# Mutating a minibinder against a Pseudomonadota thioesterase

This site on a thioesterase from Pseudomonadota poses a mixed chemical problem. A tryptophan, an isoleucine and several prolines offer nonpolar surface, but they lie among charged side chains and backbone groups that are costly to take out of water.

Target sequence: MSGGIEYVIDQRLFTVRRTVRWIDCDPAGIAYTGRFTEFLIGAVMHFYNHIGWGPEAKSGNGGLACKHMSLTFHKALPPRSVVDIRIQVGDIRERTFDLHATAFLPNGTVAFEGVFSPICVTPQITSLPLPDALQTALREHQRAAGGSHA

Starting binder, 68 residues: PRYYKIVFNTGDPTARLKVLDDGTPYYYTPYGKVFKVPREDVDDFYAMLANYDATLIETSKEEVEANN

This is the structural model for those sequences.
């Protein structure tokens, strides 16, 4: 069952399916480099909603900004390409954490990969420790995603 | 169908376009690939052309469908 251009397909090995559209592309008919940041961020926003930390769920005056983002591109993506973007929680630190992304083509080939590292900030963009509820949600996701399955 | 040369004012290489009577675009990239643009993508496709400041100049079938 499809849902538009971007939707969650797996909650445990957290995965977002994204379709590349013509508006994402340049005249050569492949996704423009800058659009990959939006593919990554889109998947991250779904992940925030999944762990209960979406925009509406924020408490107090704190929020999540981006401390670090990196991308490595492996394959050109023409229009109508479908990629499955898997998000894994990496290191969790006092004020930041890492989200590792790997985007798969249907044949299993990696189209791109990246890291997105959120940082908890005040409205004045000064850093805060990660709220306990957020740390708990991140660690519970790590446990569930990395849990044994035979 | 109608046939167009696509000139990008951004300086990207020219492309070509065939538009069927039902509005279906066939986009010929500067590098030899041809895309049929499905109905659900047509608005996004023309948005891409606009993002690259395209000017469409009507031309012949031969100019668009020649090998290239």
């Amino acid at each position: 069952m499809s849902g538009g251009i971007e939707y969650v397909i797996d909650q445990r090995l957290f995965t977002v399916r994204r379709t590349v559209r013509w508006i994402d592309c340049d005249p050569a008919g492949i996704a423009y480099t800058g659009r990959f940041t939006e593919f990554l961020i889109g998947a991250v926003m779904h992940f925030y909603n999944h762990i209960g930390w979406g925009p509406e769920a924020k408490s107090g005056n704190g929020g999540l900004a981006c401390k670090h983002m990196s991308l490595t591109f492996h394959k050109a993506l023409p229009p109508r390409s479908v990629v499955d973007i898997r998000i894994q929680v990496g290191d969790i630190r006092e004020r930041t954490f890492d989200l590792h992304a790997t985007a798969f083509l249907p044949n299993g080939t990696v189209a791109f990969e990246g890291v997105f590292s959120p940082i908890c900030v005040t409205p004045q963009i000064t850093s805060l420790p990660l709220p306990d509820a957020l740390q708990t949600a991140l660690r519970e996701h790590q446990r569930a995603a990395g849990g044994s399955h035979a | 169908p109608r046939y167009y040369k696509i000139v990008f004012n951004t300086g990207d290489p020219t492309a070509r376009l065939k538009v069927l009577d039902d509005g279906t675009p066939y986009y010929y990239t500067p590098y030899g690939k041809v895309f049929k643009v499905p109905r659900e993508d047509v608005d996004d496709f023309y948005a891409m052309l606009a993002n690259y400041d395209a000017t469409l100049i009507e031309t012949s079938k031969e100019e668009v469908e020649a090998n290239n």

Every structure here is modelled, and every verdict on binding is a prediction, not a measurement. Each candidate is made from the best design so far. Target residues are always marked as such; all others belong to the binder.

## P38F

P38 sits in a loop against target R80. P38F renders the binder stickier toward the target in the prediction and is carried forward. F38 also rests on target R80, while D44 loses its salt bridge to target R21. An aromatic ring probably offers arginine a broader face than proline does.

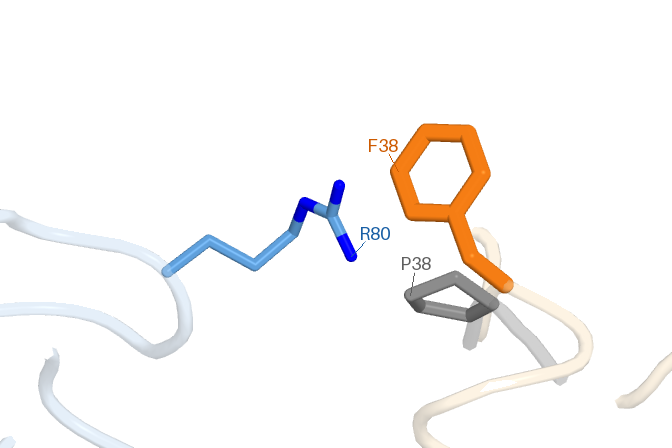
P38F beside target R80, with the old side chain gray, the new one orange and the target blue. Here and below, any dashes link polar atoms that lie close in one sampled model; the description keeps to bonds found in a majority of the models.

## E40S+M48N

In the first helix, E40 forms a salt bridge with target R80, and M48 lies against target W22, D26 and P27. The pair badly hurts predicted binding and is dropped. S40 only grazes target R80. N48 hydrogen-bonds to the backbone of target W22 and C25 but leaves target D26 and P27, which suggests that polar bonds do not repay the lost nonpolar cover.

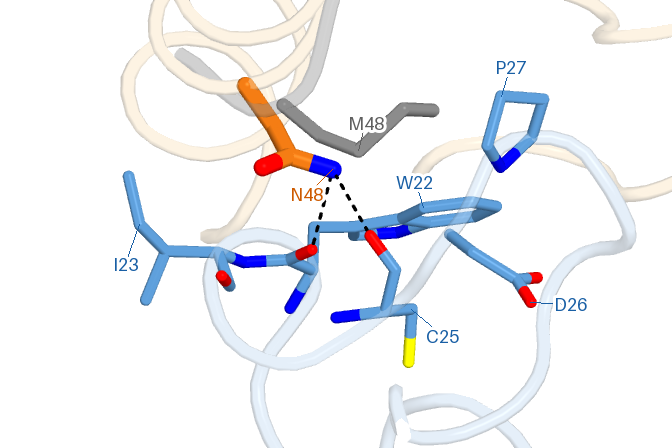
M48N with target W22, I23, C25, D26 and P27.

## F45M+Y52R

In the same helix, F45 touches target W22, and Y52 touches target D26 and P27. Benchmarked against the best design so far, this candidate ranks far lower for predicted binding. M45 and R52 keep the same partners, so the contacts do not explain the drop. Either aromatic ring may supply a fit that a flexible chain cannot.

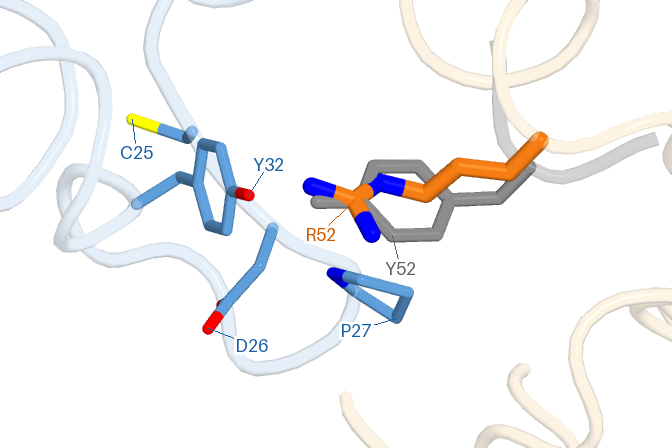
Y52R with target C25, D26, P27 and Y32.

## T59V

Loop residue T59 has no lasting contact with the target. With T59V in place, predicted binding is about the same, and threonine stays. Valine is also clear of the interface, probably leaving the swap of hydroxyl for methyl little to affect.

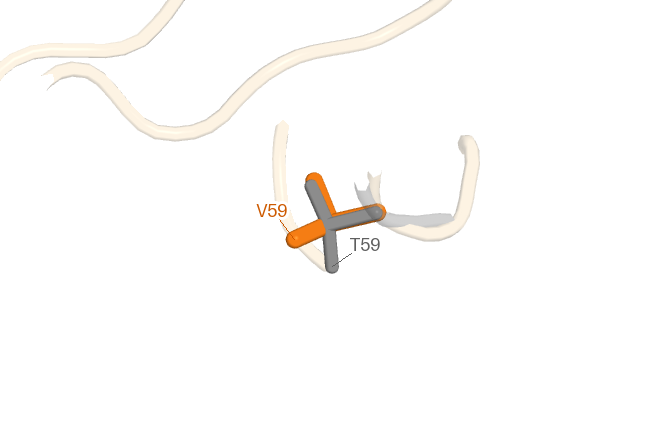
T59V, with no target residue near enough to draw.

## F38P+K61R

F38 rests on target R80, whereas K61, in the second helix, lies off the interface. These mutations leave the binder less sticky in the model and are discarded. Neither new residue holds a target contact. The return to proline is the likely cause, since it undoes a gain made by P38F alone.

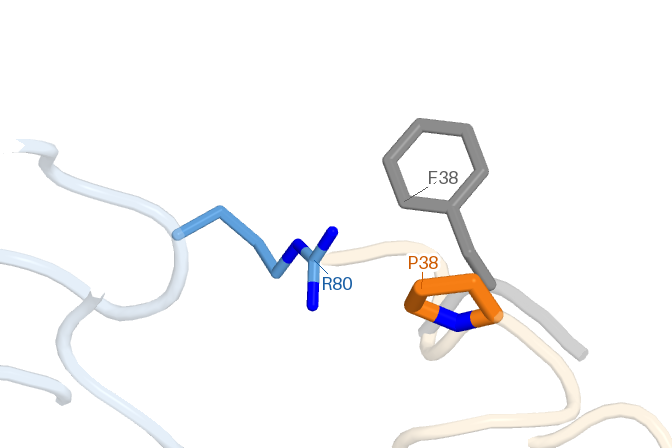
F38P beside target R80.

## F38R+E40K

F38 and E40 both engage target R80, one by packing and the other by charge. Changing them together severely hurts predicted binding. No reliable bound arrangement emerges, so new contacts cannot be assigned. Repulsion is a plausible cause, as both replacements bring positive charge toward an arginine.

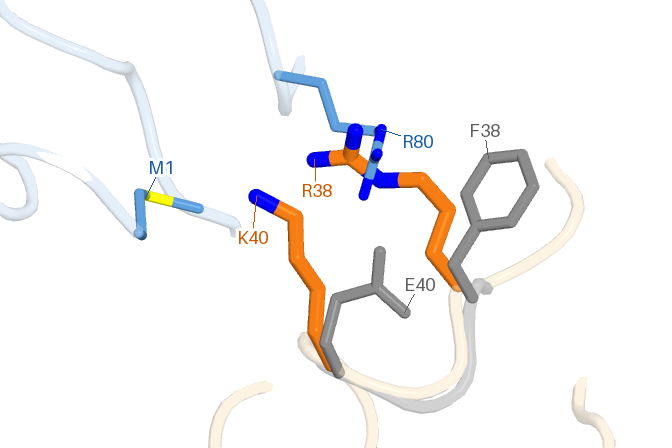
F38R+E40K laid onto the earlier design's pose, with target M1 and R80.

## T29Q+V37E

T29, on the third strand, touches target A28, and loop residue V37 touches target W22. Compared with the best design so far, the candidate ranks far lower for computed binding. Its position on the target is uncertain. A carboxylate may be costly to bury beside tryptophan, or glutamine may crowd the target's loop.

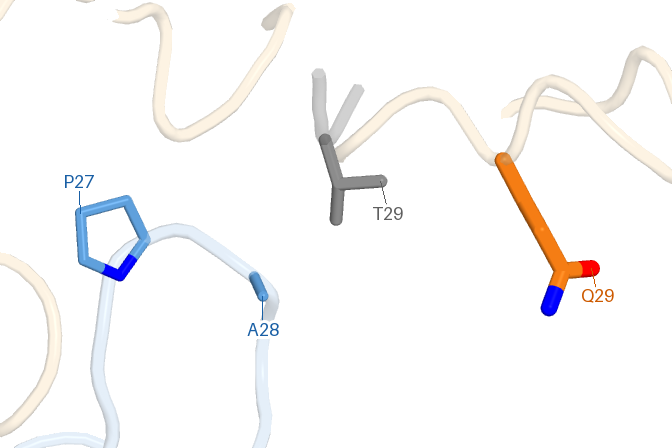
T29Q laid onto the earlier design's pose, with target P27 and A28.

## I6V

I6 lies on the first strand and does not steadily touch the target. With I6V in place, expected binding is essentially unchanged, and the mutation is not kept. Valine makes no contact either, so the missing methyl group seems unimportant to the interface.

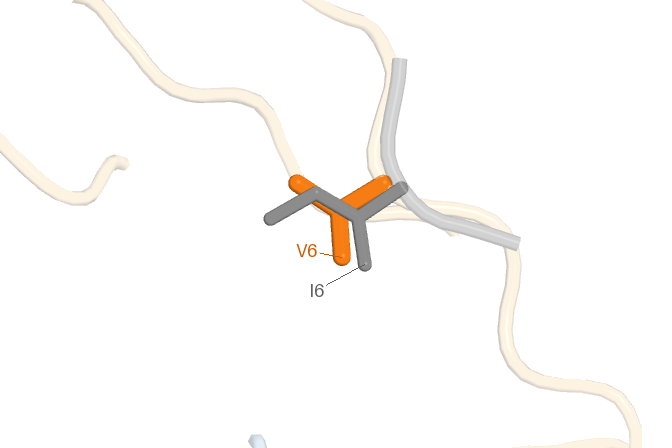
I6V, with no target residue within drawing range.

## E40Y+Y52L

E40 pairs with target R80, and Y52 covers target D26 and P27. The double mutation makes the modelled binder less sticky. Y40 packs against target R80 and hydrogen-bonds to it, and D44 gains hydrogen bonds to the backbone of target W22 and I23. However, L52 reaches only target P27, and A47 leaves target I23. The lost packing may outweigh the new bonds, though neither mutation is tested alone.

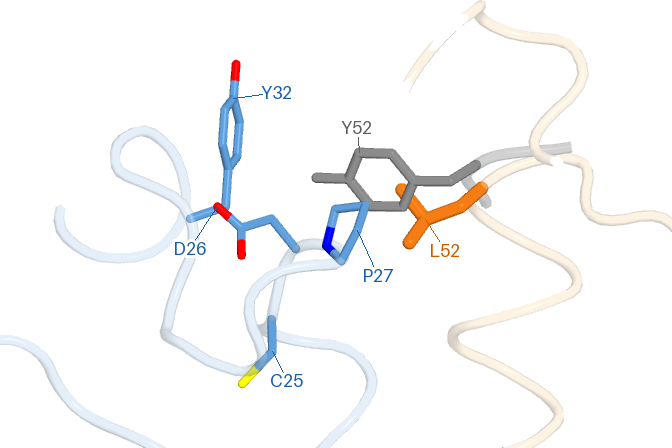
Y52L with target C25, D26, P27 and Y32.

## V7I

V7, on the first strand, has no stable partner on the target. V7I does not appreciably change predicted binding, so valine remains. Isoleucine likewise makes no steady contact, which probably explains the neutral result.

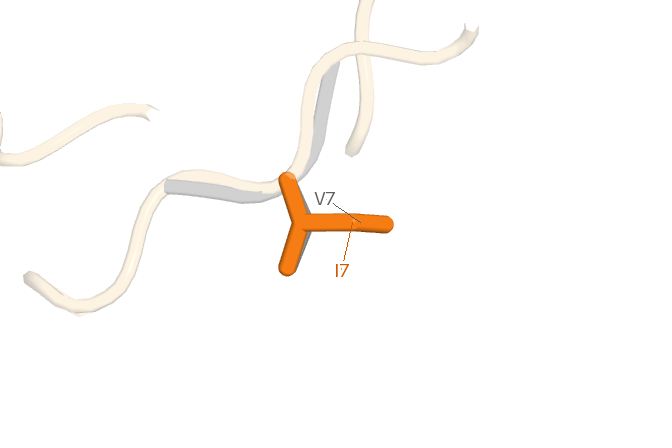
V7I, with no target residue close enough to show.

## E40D

E40 reaches from the first helix to its salt bridge with target R80. Set against the best design so far, E40D ranks about equally for predicted binding and is not adopted. The shorter aspartate loses steady contact with the target. This bridge therefore seems dispensable, at least while the negative charge remains.

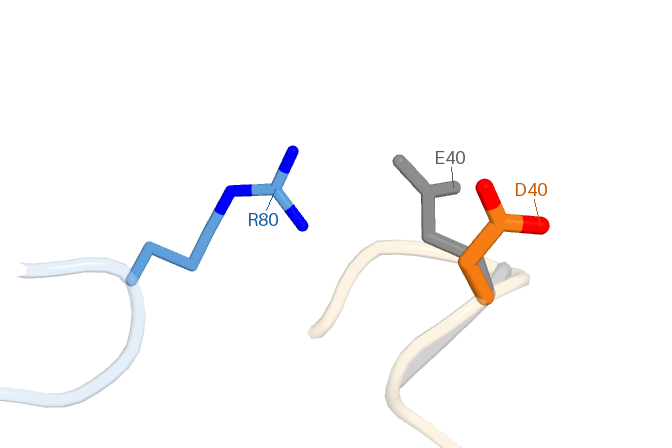
E40D beside target R80.

## D41F

D41, in the first helix, touches target W22 and forms a salt bridge with target R80. With D41F in place, predicted binding is far weaker. The model cannot place this binder with confidence. Phenylalanine removes a charge partner for the arginine and adds bulk beside the tryptophan, and either could be responsible.

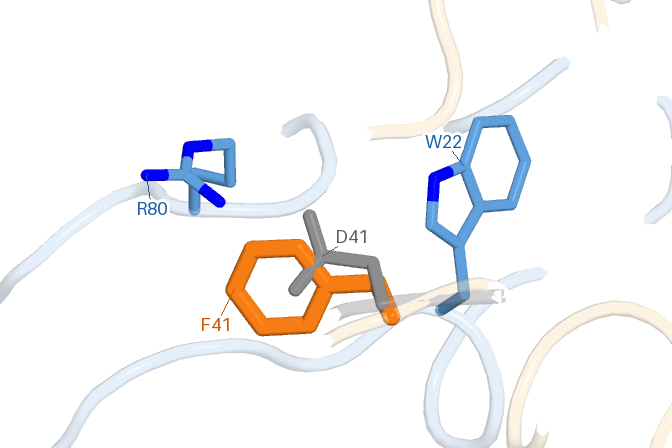
D41F laid onto the earlier design's pose, with target W22 and R80.

## Y52G

Y52 lies over target D26 and P27. Y52G is predicted to render the binder less sticky. Glycine keeps neither contact, which suggests that the tyrosine's packing contributes to binding. Its flexible backbone may also loosen the helix.

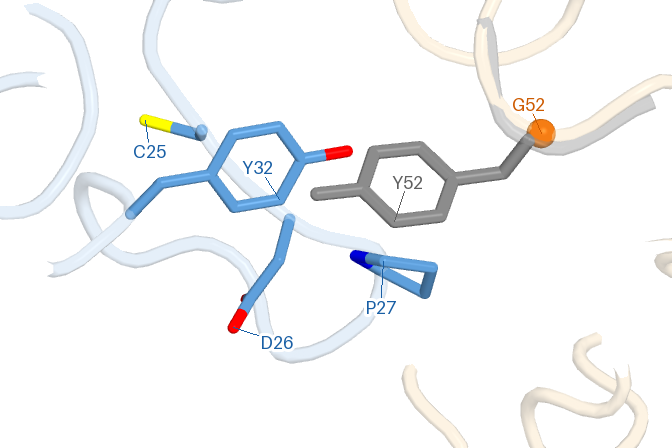
Y52G with target C25, D26, P27 and Y32.

## F45N+A47I

From the first helix, F45 meets target W22 and A47 meets target I23. These mutations greatly hurt computed binding, and no dependable complex results. Asparagine may deprive the tryptophan of a nonpolar neighbour, or isoleucine may be too large for the alanine's place.

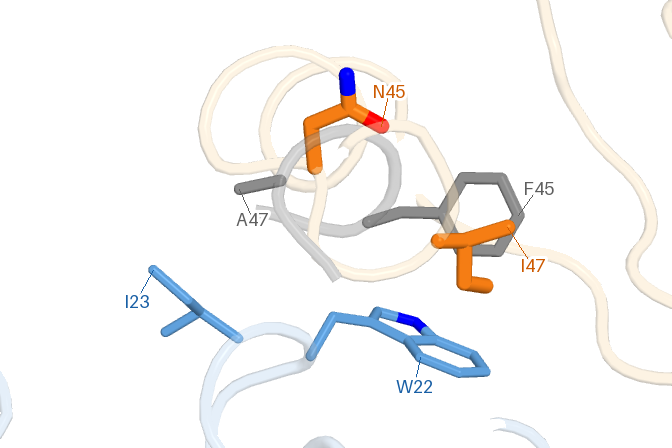
F45N+A47I laid onto the earlier design's pose, with target W22 and I23.

## D12E

Loop residue D12 leans on target P27. Benchmarked against the best design so far, D12E ranks about level for predicted binding and is left behind. Glutamate keeps the contact and the charge, and the loop apparently accommodates its extra length.

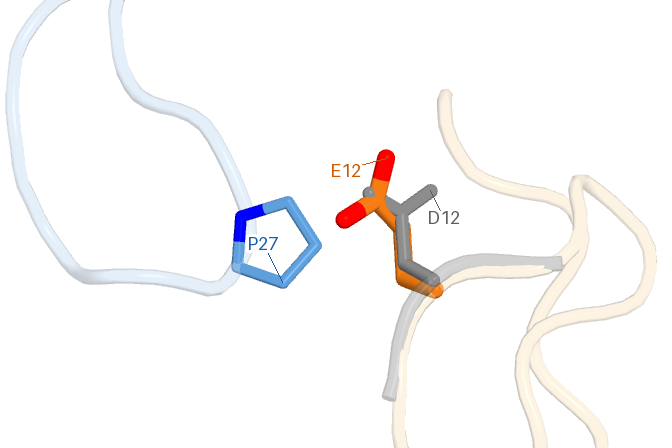
D12E beside target P27.

## D41E

D41 contacts target W22 while pairing with target R80. With D41E in place, modelled binding is about the same, so aspartate stays. E41 preserves both interactions and adds packing against target R80. Taken with D41F, this suggests that an acidic side chain matters here more than its exact length.

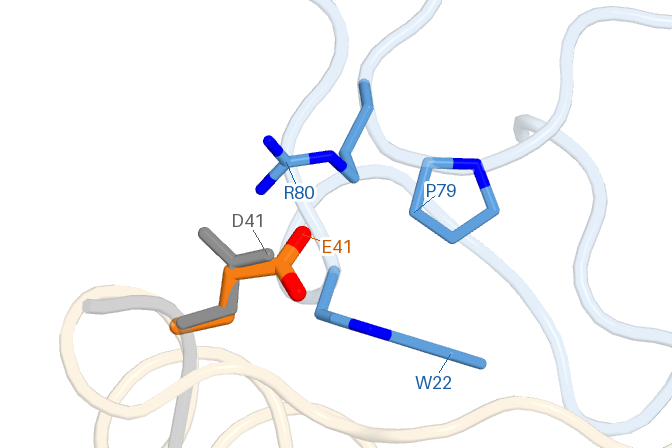
D41E with target W22, P79 and R80.

## D44L+M48L

On successive helical turns, D44 touches target W22 and I23, and M48 touches target W22, D26 and P27. The two leucines make the binder far less sticky in the prediction. No trustworthy binding geometry is found. Losing the acid near target R21 may be costly, or branched leucine may fit poorly where methionine lay.

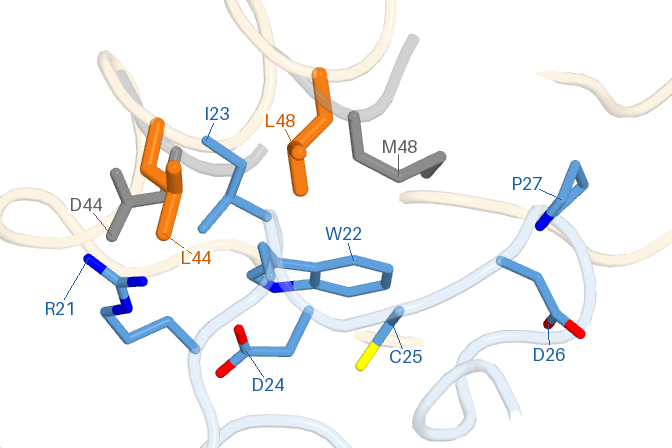
D44L+M48L laid onto the earlier design's pose, with target R21 through P27.

## M48F+S60D

M48 spans target W22, D26 and P27, while loop residue S60 lies off the interface. The pair helps predicted binding, and both mutations are carried forward. F48 keeps methionine's partners and adds target C25, whereas D60 makes no steady contact.

Nearby, D44 gains hydrogen bonds to the backbone of target W22 and I23, and N51 takes over its packing against target I23. Y27 stops packing against target P27, as does D41 against target W22. A rigid ring filling this patch more fully is a plausible reason for the gain, but no candidate separates M48F from S60D.

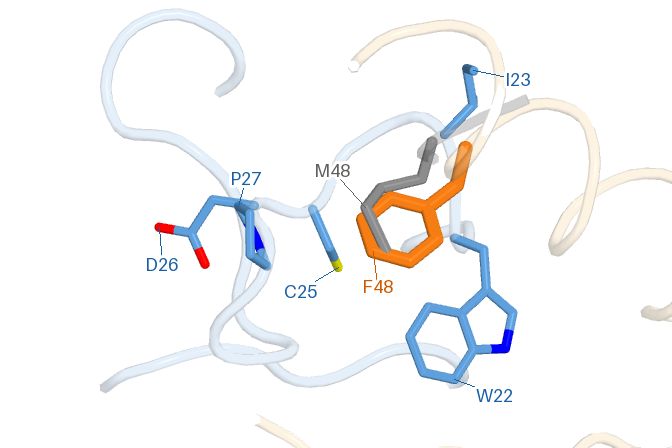
M48F with target W22, I23, C25, D26 and P27.

## Y27M+F38Q

Y27, on the third strand, touches target W22 and hydrogen-bonds to the backbone of target P27, while F38 rests on target R80. Compared with the best design so far, this candidate ranks far lower for predicted binding and is rejected. Both replacements still touch the same target residues, and F48 gains target I23. However, M27 lacks tyrosine's hydrogen bond, and Y52 loses one to the backbone of target C25. The missing bonds and aromatic faces may all contribute.

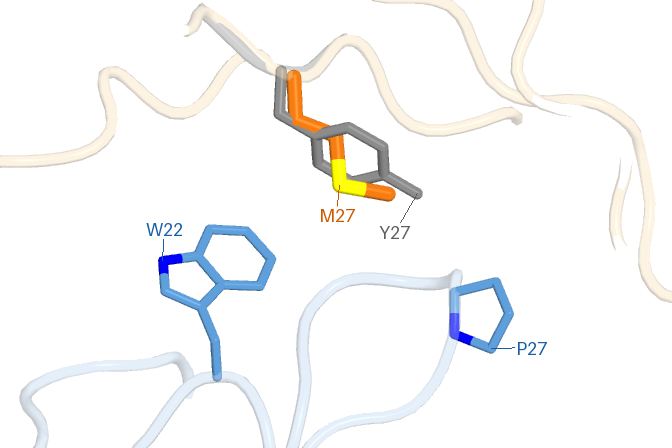
Y27M with target W22 and P27.

## P38F+M48F+S60D

The best design overall carries P38F+M48F+S60D. It ranks far above the starting binder for predicted binding, and its interface is modelled with confidence.

Final sequence: PRYYKIVFNTGDPTARLKVLDDGTPYYYTPYGKVFKVFREDVDDFYAFLANYDATLIETDKEEVEANN

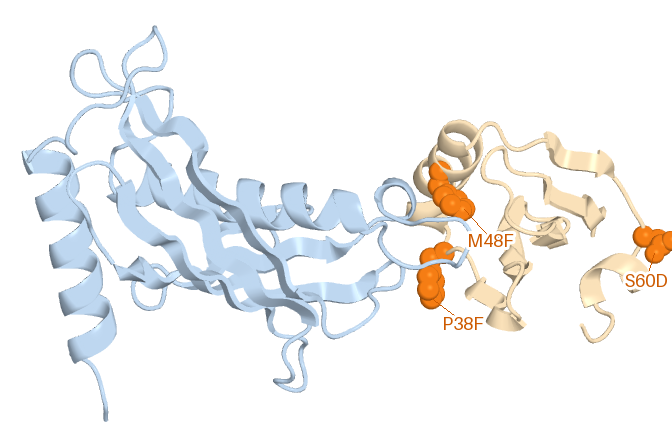
The final complex, with the target pale blue, the binder pale orange and the side chains of P38F+M48F+S60D as orange spheres.

## What this target wants from a binder

The predictions favor a largely aromatic surface around target W22 and the target loop from C25 to G29. Y27, F35, V37, F45 and F48 surround the tryptophan, while F8, F48 and Y52 cover target P27. Y27, D44 and Y52 add hydrogen bonds to the target's backbone. Among these positions, only Y52 is tested alone; F8 and F35 are never mutated, and the rest change only in pairs.

At target R80, the predictions favor an aromatic ring at binder position 38 and an acid of either length at 41. Position 40 also accepts either acid, even without a steady salt bridge. Conservative mutations at 6, 7, 12 and 59 make little computed difference.

The clearest things to avoid are a bulky nonpolar residue at 41 and removal of the side chain at 52. Paired mutations also argue against positive charge at 38 and 40, an acid at 37, leucines at 44 and 48, a small polar residue at 48, and loss of the rings at 27 or 45. Overall, predicted binding is best when rings cover the target's nonpolar patch and polar partners remain for its arginine and backbone.